User: What surface does this antibody Fv cover on its target, a bacterial stress-response A/B barrel domain-containing protein?

Target: MFIHSVYFWLKPALSAQDHQTFLEGIASLTEIETVAHGYWGKPAATDRPIIEKGYSYGLVLVFKDQEAHDAYQVDPVHDLFRERCSPFWNRVTIFDTVQEA

Starting Fv: VH: QLQLQESGPGLVKPSETLTLTCTVSGGSITAWNSYWVWIRQPPGKGLEWIGHILYGQSPKYNPSLKSRVTVSVDTSKNQFSLKLNSVAATDTALYYCARLLVPKSAAAIDIWGQGTLVTVSS VL: QSALTQPASVSGSPGQSITISCTGTSSDVGNLEYASWYQQHPGKAPELMIYKVSKRPSGVSDRFSGSKSGNTASLTISGLQAEDEADYYCSSYLRGGAVVFGGGTKLTVL

Computed backbone of the complex, before any changes:
């Protein structure tokens, strides 16, 4: 399994329309053909000091293997998401994890 | 049902500016997964992509035409337009507007206008 | 010169199968994972026949099929009919919504 975890810090003054466009965009990524499982949402209501809570939305995508992840990266839906939504964030952090056997 | 209709002059003089408009009906020019495209076909020749626009983004153009072409959107009229400057006889062609749709994990031009013939002649 | 190469013409008899090829000539067109095919009758707008290599839009006959191998996409028309006589264009989606067309193939039904 290849696990692609992405955390977005959105610009603080987004219009309601731009925010809605981002939500539609992030949801569309979970529908990409090579995504086995996709989840997204806001930071959970947890409060331990080590927990990162500064992001606006997290996205977790599970792929069968790295080939499926690489296909996702060049999918037309992924292109569309980046084109429409990349102006909406200040920061993105990505963690790519391969499941240990 | 989405439909596209080109409008504009059929005759343009050399060195002048060609302006064409595409009216979108049965759908919105602001649709998140639709690129609005201009394509032309010189008489007896193949299809040539001119450029396109995704609503809210900067347009993109065929490098061979980039210095002369502008594509724009008018959301109040649900239209997009082509402006081609400094036309010559080689710009005589059938001009199409079209939609490139990006559904799930696909991309294709699924809707074409009827086309409008533009002749560049004195 | 298009980045996608098609034969200028092909011909076949009614009832036969024919195949039209479309070969990418540079790395910029990728491996044709998002190849599409358009049919154009004289005086008419093109019509989408195949997208994403092998998928048919609603209303397109199952006589039309698509495939690819490496950098070559193929359109196959089985049970050839007179109304299949037209020009056929392949196209490749490029990143960021750009498209490139092949030079076109004239199909003659004899």
């Amino acid at each position: 399994m290849f696990i692609h975890s992405v955390y977005f810090w959105l610009k603080p003054a987004l219009s309601a329309q731009d925010h809605q466009t981002f939500l539609e965009g992030i949801a569309s990524l979970t529908e990409i053909e090579t995504v086995a499982h996709g989840y997204w949402g806001k930071p959970a209501a947890t409060d331990r000091p080590i927990i990162e809570k500064g992001y606006s939305y997290g996205l977790v995508l599970v792929f069968k293997d790295q080939e499926a992840h690489d296909a996702y990266q060049v999918d037309p839906v992924h292109d569309l998401f980046r084109e429409r939504c990349s102006p909406f964030w200040n920061r993105v952090t990505i963690f790519d994890t391969v499941q240990e056997a | 049902q989405l439909q596209l209709q080109e409008s504009g002059p059929g005759l343009v003089k050399p060195s002048e500016t060609l302006t064409l408009t595409c009216t979108v009906s049965g759908g919105s020019i602001t649709a998140w997964n639709s690129y609005w495209v201009w394509i032309r076909q010189p008489p007896g020749k193949g299809l040539e992509w001119i450029g396109h626009i995704l609503y809210g983004q900067s347009p993109k153009y065929n490098p061979s035409l980039k210095s002369r072409v502008t594509v724009s959107v008018d959301t109040s009229k649900n239209q997009f337009s082509l402006k081609l400057n400094s036309v010559a006889a080689t710009d005589t062609a059938l001009y199409y507007c079209a939609r490139l749709l990006v559904p799930k994990s696909a991309a294709a031009i699924d809707i074409w206008g009827q086309g409008t013939l533009v002749t560049v002649s004195s | 010169q298009s980045a996608l190469t098609q034969p200028a013409s092909v011909s076949g008899s009614p009832g036969q199968s024919i195949t039209i090829s479309c070969t990418g000539t540079s790395s910029d067109v990728g491996n044709l994972e998002y190849a599409s095919w358009y049919q154009q009758h004289p005086g008419k707008a093109p019509e989408l026949m195949i997208y994403k290599v092998s998928k048919r839009p609603s209303g397109v006959s199952d006589r039309f099929s698509g495939s690819k191998s490496g950098n070559t996409a193929s359109l196959t028309i089985s049970g050839l009919q007179a109304e299949d006589e037209a020009d056929y264009y392949c196209s490749s989606y490029l990143r960021g919504g750009a498209v490139v067309f092949g030079g076109g193939t004239k199909l003659t039904v004899l």

Model: It covers a mostly helical patch, where the target's nonpolar P76, V77 and L80 lie among charged E33, D75, D79, E83 and R84. Numbering is sequential along each chain. All structures and outcomes here come from computation, not from binding measurements.

User: What does the first step, heavy-chain L54W, do?

Model: The CDR-H2 leucine rests against target L80, E83 and R84. Replacing it is predicted to be strongly deleterious. No reliable pose emerges, perhaps because tryptophan is too bulky here.

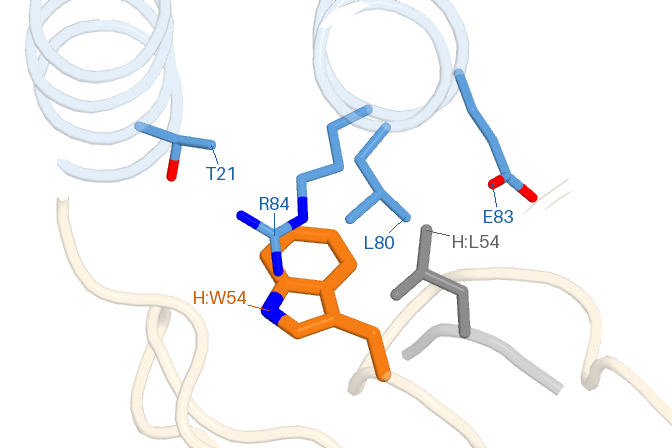
Heavy-chain L54W, with the old side chain gray, the new one orange, and target L80, E83 and R84 blue. The close-ups each come from a single predicted structure, whose polar contacts are dashed; some don't hold up in repeat predictions, and the text doesn't count them.

User: And heavy-chain W32Y?

Model: This CDR-H1 tryptophan touches target T21, G25, L80 and R84, its backbone hydrogen-bonding to R84. Tyrosine scores above it and gives the current lead. It keeps those contacts and adds target E24, so the slimmer ring may fit better, although hydrogen bonds from heavy-chain Y55 to target R84 and light-chain Y34 to target D75 disappear.

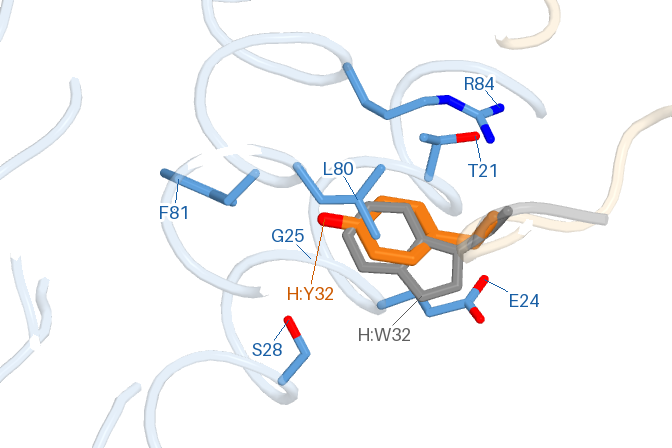
Heavy-chain W32Y beside target T21, E24, G25, L80 and R84.

User: What about heavy-chain V102I?

Model: The CDR-H3 valine covers target P76, V77 and L80. The substitution is predicted to be neutral, so valine stays. Isoleucine meets the same residues, apparently gaining nothing from its extra carbon.

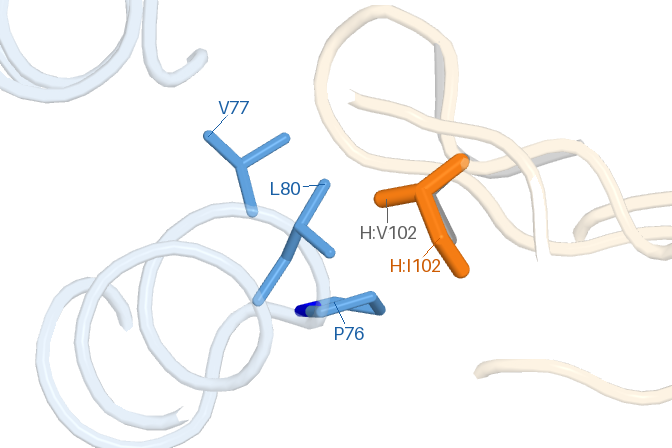
Heavy-chain V102I with target P76, V77 and L80.

User: Suppose heavy-chain Y32H and Q57W come with light-chain R95K?

Model: The tyrosine lies between the target helices, the CDR-H2 glutamine hydrogen-bonds to target E83's backbone, and the CDR-L3 arginine forms a salt bridge with target D79. This combination scores far below the current lead. It has no dependable pose, and this step cannot apportion blame.

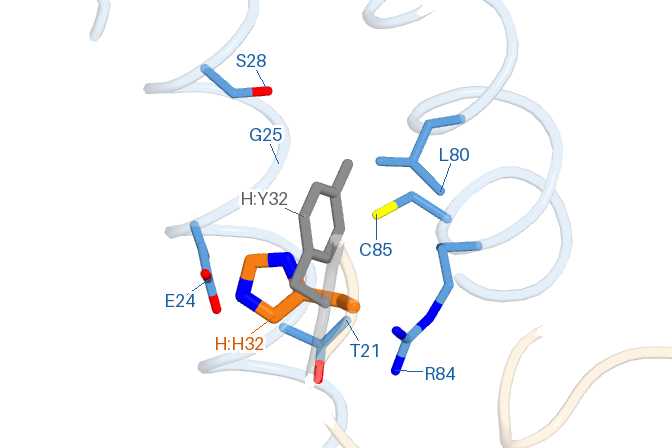
Heavy-chain Y32H, overlaid on the earlier pose, near target E24 and R84.

User: And heavy-chain Y32W, V102I and K104M together?

Model: The tyrosine and valine both touch target L80, while the CDR-H3 lysine pairs with target E31. By the model, the variant is much less likely to bind. Its placement is uncertain. Losing the lysine's charge is a plausible cause, since the other residues are tolerated in earlier designs, but no step isolates it.

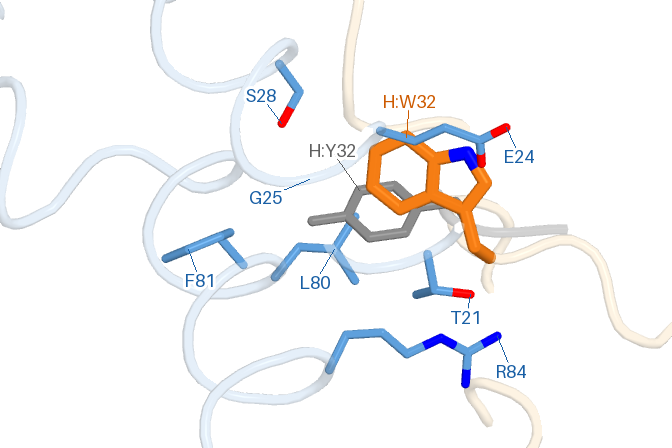
Heavy-chain Y32W among target T21, G25, L80 and R84.

User: How does heavy-chain Y35K fare?

Model: This CDR-H1 tyrosine leans on target L80 and E83 and hydrogen-bonds to the latter. Lysine scores far below it. A salt bridge to target E83 forms, but the L80 contact goes, as does light-chain R95's bridge to target D79. Charge pairing seemingly cannot replace the ring's packing.

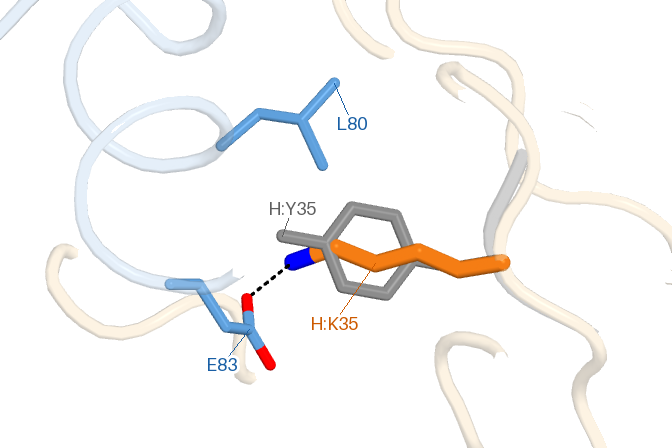
Heavy-chain Y35K beside target L80 and E83.

User: What about light-chain R95E?

Model: The arginine pairs with target D79, close to the positive target R82. Reversing its charge is predicted to be highly deleterious. The model finds no convincing complex, possibly because D79 repels glutamate.

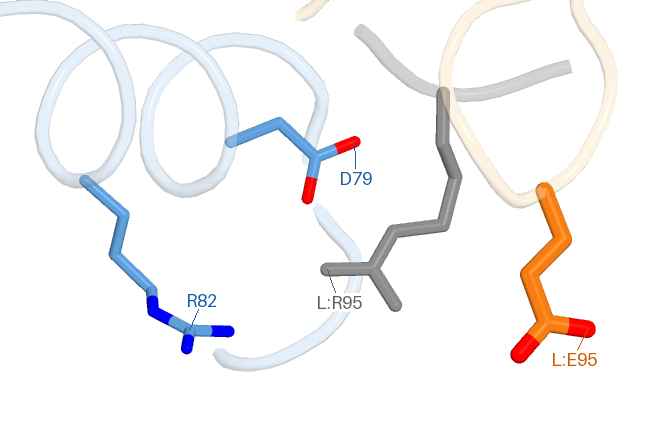
Light-chain R95E, overlaid on the earlier pose, with target D79 and R82.

User: And heavy-chain T30W?

Model: This CDR-H1 threonine only grazes target R84. The variant scores far below the current lead and has no trustworthy pose. So slight a contact doesn't explain that, though tryptophan may lack room.

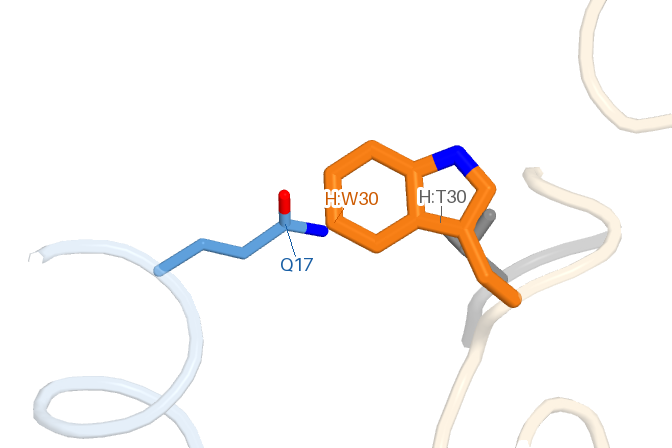
Heavy-chain T30W, overlaid on the earlier pose, near target Q17.

User: What comes of heavy-chain L54I with light-chain Y34K and R95E?

Model: The leucine touches target L80, E83 and R84, the CDR-L1 tyrosine target P76, and the arginine target D79. Together, the substitutions are predicted to be deleterious. Isoleucine retains only R84, lysine still meets P76, and glutamate sits near the like-charged D79. Lost packing and repulsion may both contribute; why the drop is smaller than with R95E alone is unclear.

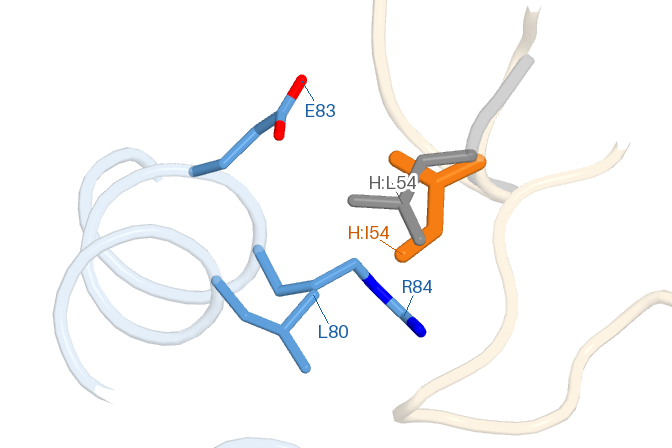
Heavy-chain L54I with target L80, E83 and R84.

User: And light-chain R95H?

Model: The arginine lies against target D79 as well as pairing with it. Histidine scores about level and is not carried forward. It hydrogen-bonds to D79 and touches target V74, suggesting that a polar contact can replace the salt bridge.

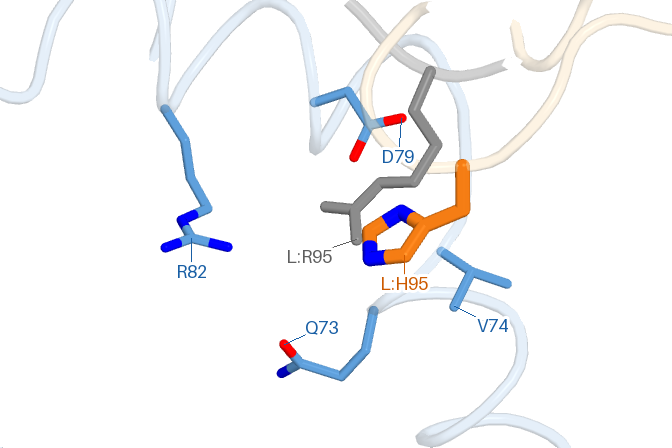
Light-chain R95H near target V74, D79 and R82.

User: What does heavy-chain S105K do?

Model: The CDR-H3 serine hydrogen-bonds to target D75 and the backbone of target E33. With lysine, the model makes binding far less likely. Contact with E33 survives but both bonds vanish, and light-chain Y34 regaining its D75 bond does not compensate. The spot probably suits a short hydroxyl side chain.

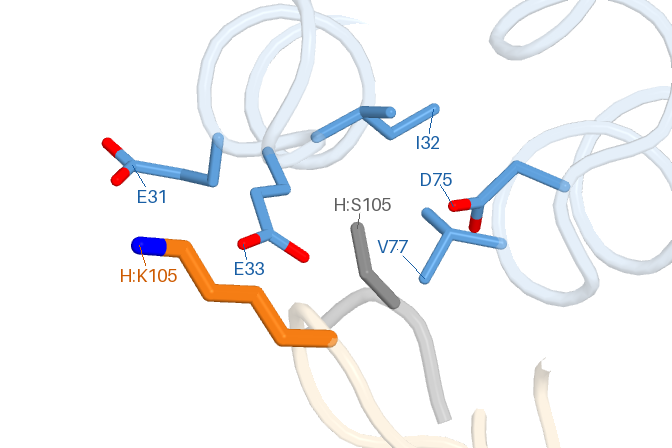
Heavy-chain S105K beside target E33 and D75.

User: What about heavy-chain Y32E?

Model: The tyrosine spans target T21, E24, G25, L80 and R84. Glutamate is predicted to be strongly deleterious. No pose is reliable; lost ring packing and repulsion from target E24 are plausible reasons.

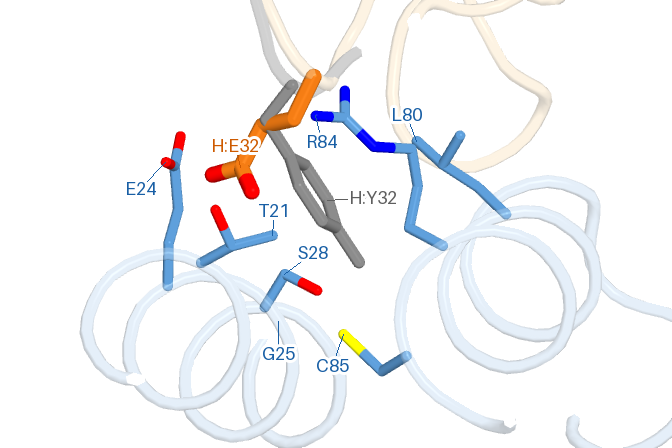
Heavy-chain Y32E, overlaid on the earlier pose, near target E24 and R84.

User: And heavy-chain Y32H alone?

Model: It replaces the same ring between the target helices, and scores far below the current lead. The complex is unresolved. Histidine, though aromatic, may be too small and polar, which could also account for the earlier combination containing it.

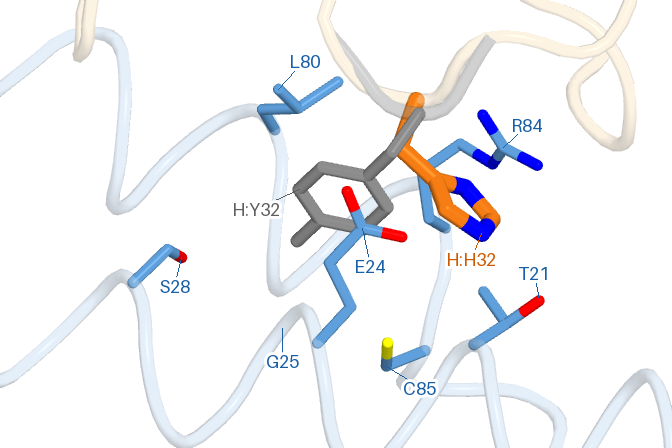
Heavy-chain Y32H, overlaid on the earlier pose, near target G25 and L80.

User: How about heavy-chain Y32D?

Model: Again the tyrosine reaching from target T21 to R84 is replaced. The variant is much less likely to bind, by the model, and lacks a credible pose. Short, charged aspartate presumably cannot fill the space.

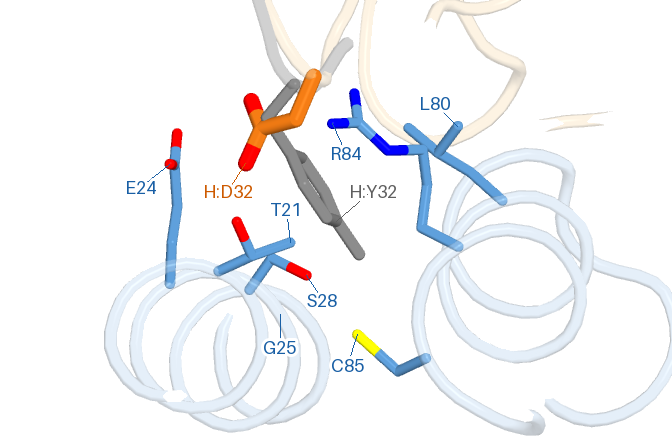
Heavy-chain Y32D, overlaid on the earlier pose, near target T21, E24 and R84.

User: What does heavy-chain Q57T do?

Model: The glutamine touches target E83 and hydrogen-bonds to its backbone. This step is predicted to be beneficial and becomes the current lead. Threonine gives up that bond but nestles against both E83 and target R84, while the heavy-chain Y55 and light-chain Y34 hydrogen bonds return. A compact side chain may let the loop settle closer.

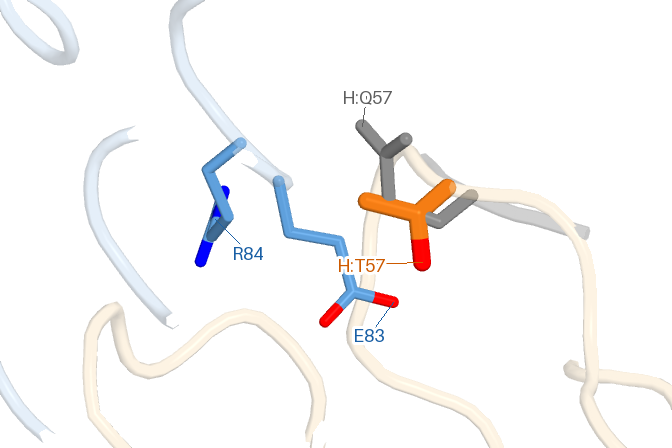
Heavy-chain Q57T beside target E83 and R84.

User: And heavy-chain P103I and A106S with light-chain A98L?

Model: In CDR-H3, the proline skims target V77 and the alanine target P76; the CDR-L3 alanine has no consistent target contact. The combination scores above the current lead and replaces it. The new residues are just as peripheral, and some contacts elsewhere go, including light-chain Y34's hydrogen bond. The contacts don't explain the gain, and no single substitution can take the credit.

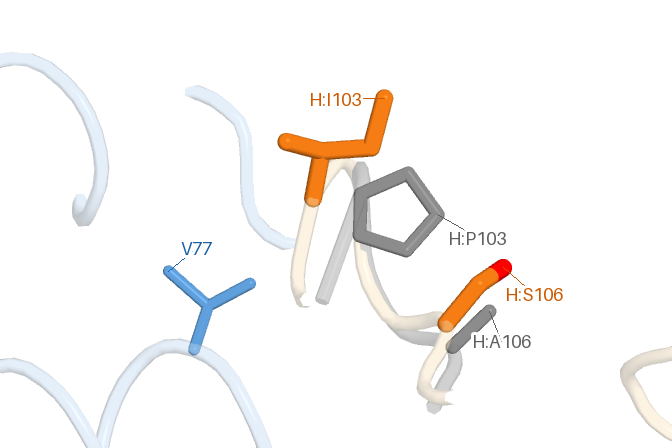
Heavy-chain P103I and A106S with target V77.

User: Which design comes out best overall?

Model: The one carrying heavy-chain W32Y, Q57T, P103I and A106S with light-chain A98L. It scores far above the start, with a confidently predicted interface.

Final Fv: VH: QLQLQESGPGLVKPSETLTLTCTVSGGSITAYNSYWVWIRQPPGKGLEWIGHILYGTSPKYNPSLKSRVTVSVDTSKNQFSLKLNSVAATDTALYYCARLLVIKSSAAIDIWGQGTLVTVSS VL: QSALTQPASVSGSPGQSITISCTGTSSDVGNLEYASWYQQHPGKAPELMIYKVSKRPSGVSDRFSGSKSGNTASLTISGLQAEDEADYYCSSYLRGGLVVFGGGTKLTVL

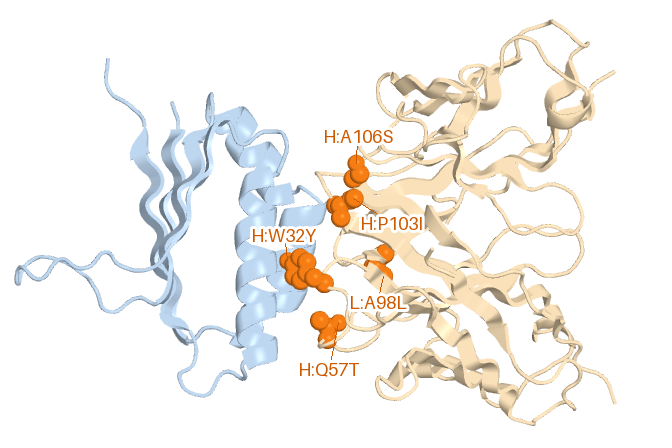
The whole final complex, with the target pale blue, the binder pale orange and side chains differing from the start as orange spheres.

User: So what does this target want from a binder?

Model: The predictions favor surrounding target L80 with tyrosines at heavy-chain 32 and 35, leucine at 54, and valine or isoleucine at 102. Heavy-chain backbone hydrogen bonds hold target R84, while compact heavy-chain T57 and positive K60 meet target E83. The other acidic sites suit hydrogen-bond donors or positive partners: heavy-chain S105 for target D75, light-chain K52 for target E33, and light-chain Y93 for target D79.

They disfavor histidine or acids at heavy-chain 32, tryptophan at heavy-chain 30 or 54, lysine at heavy-chain 35 or 105, and glutamate at light-chain 95.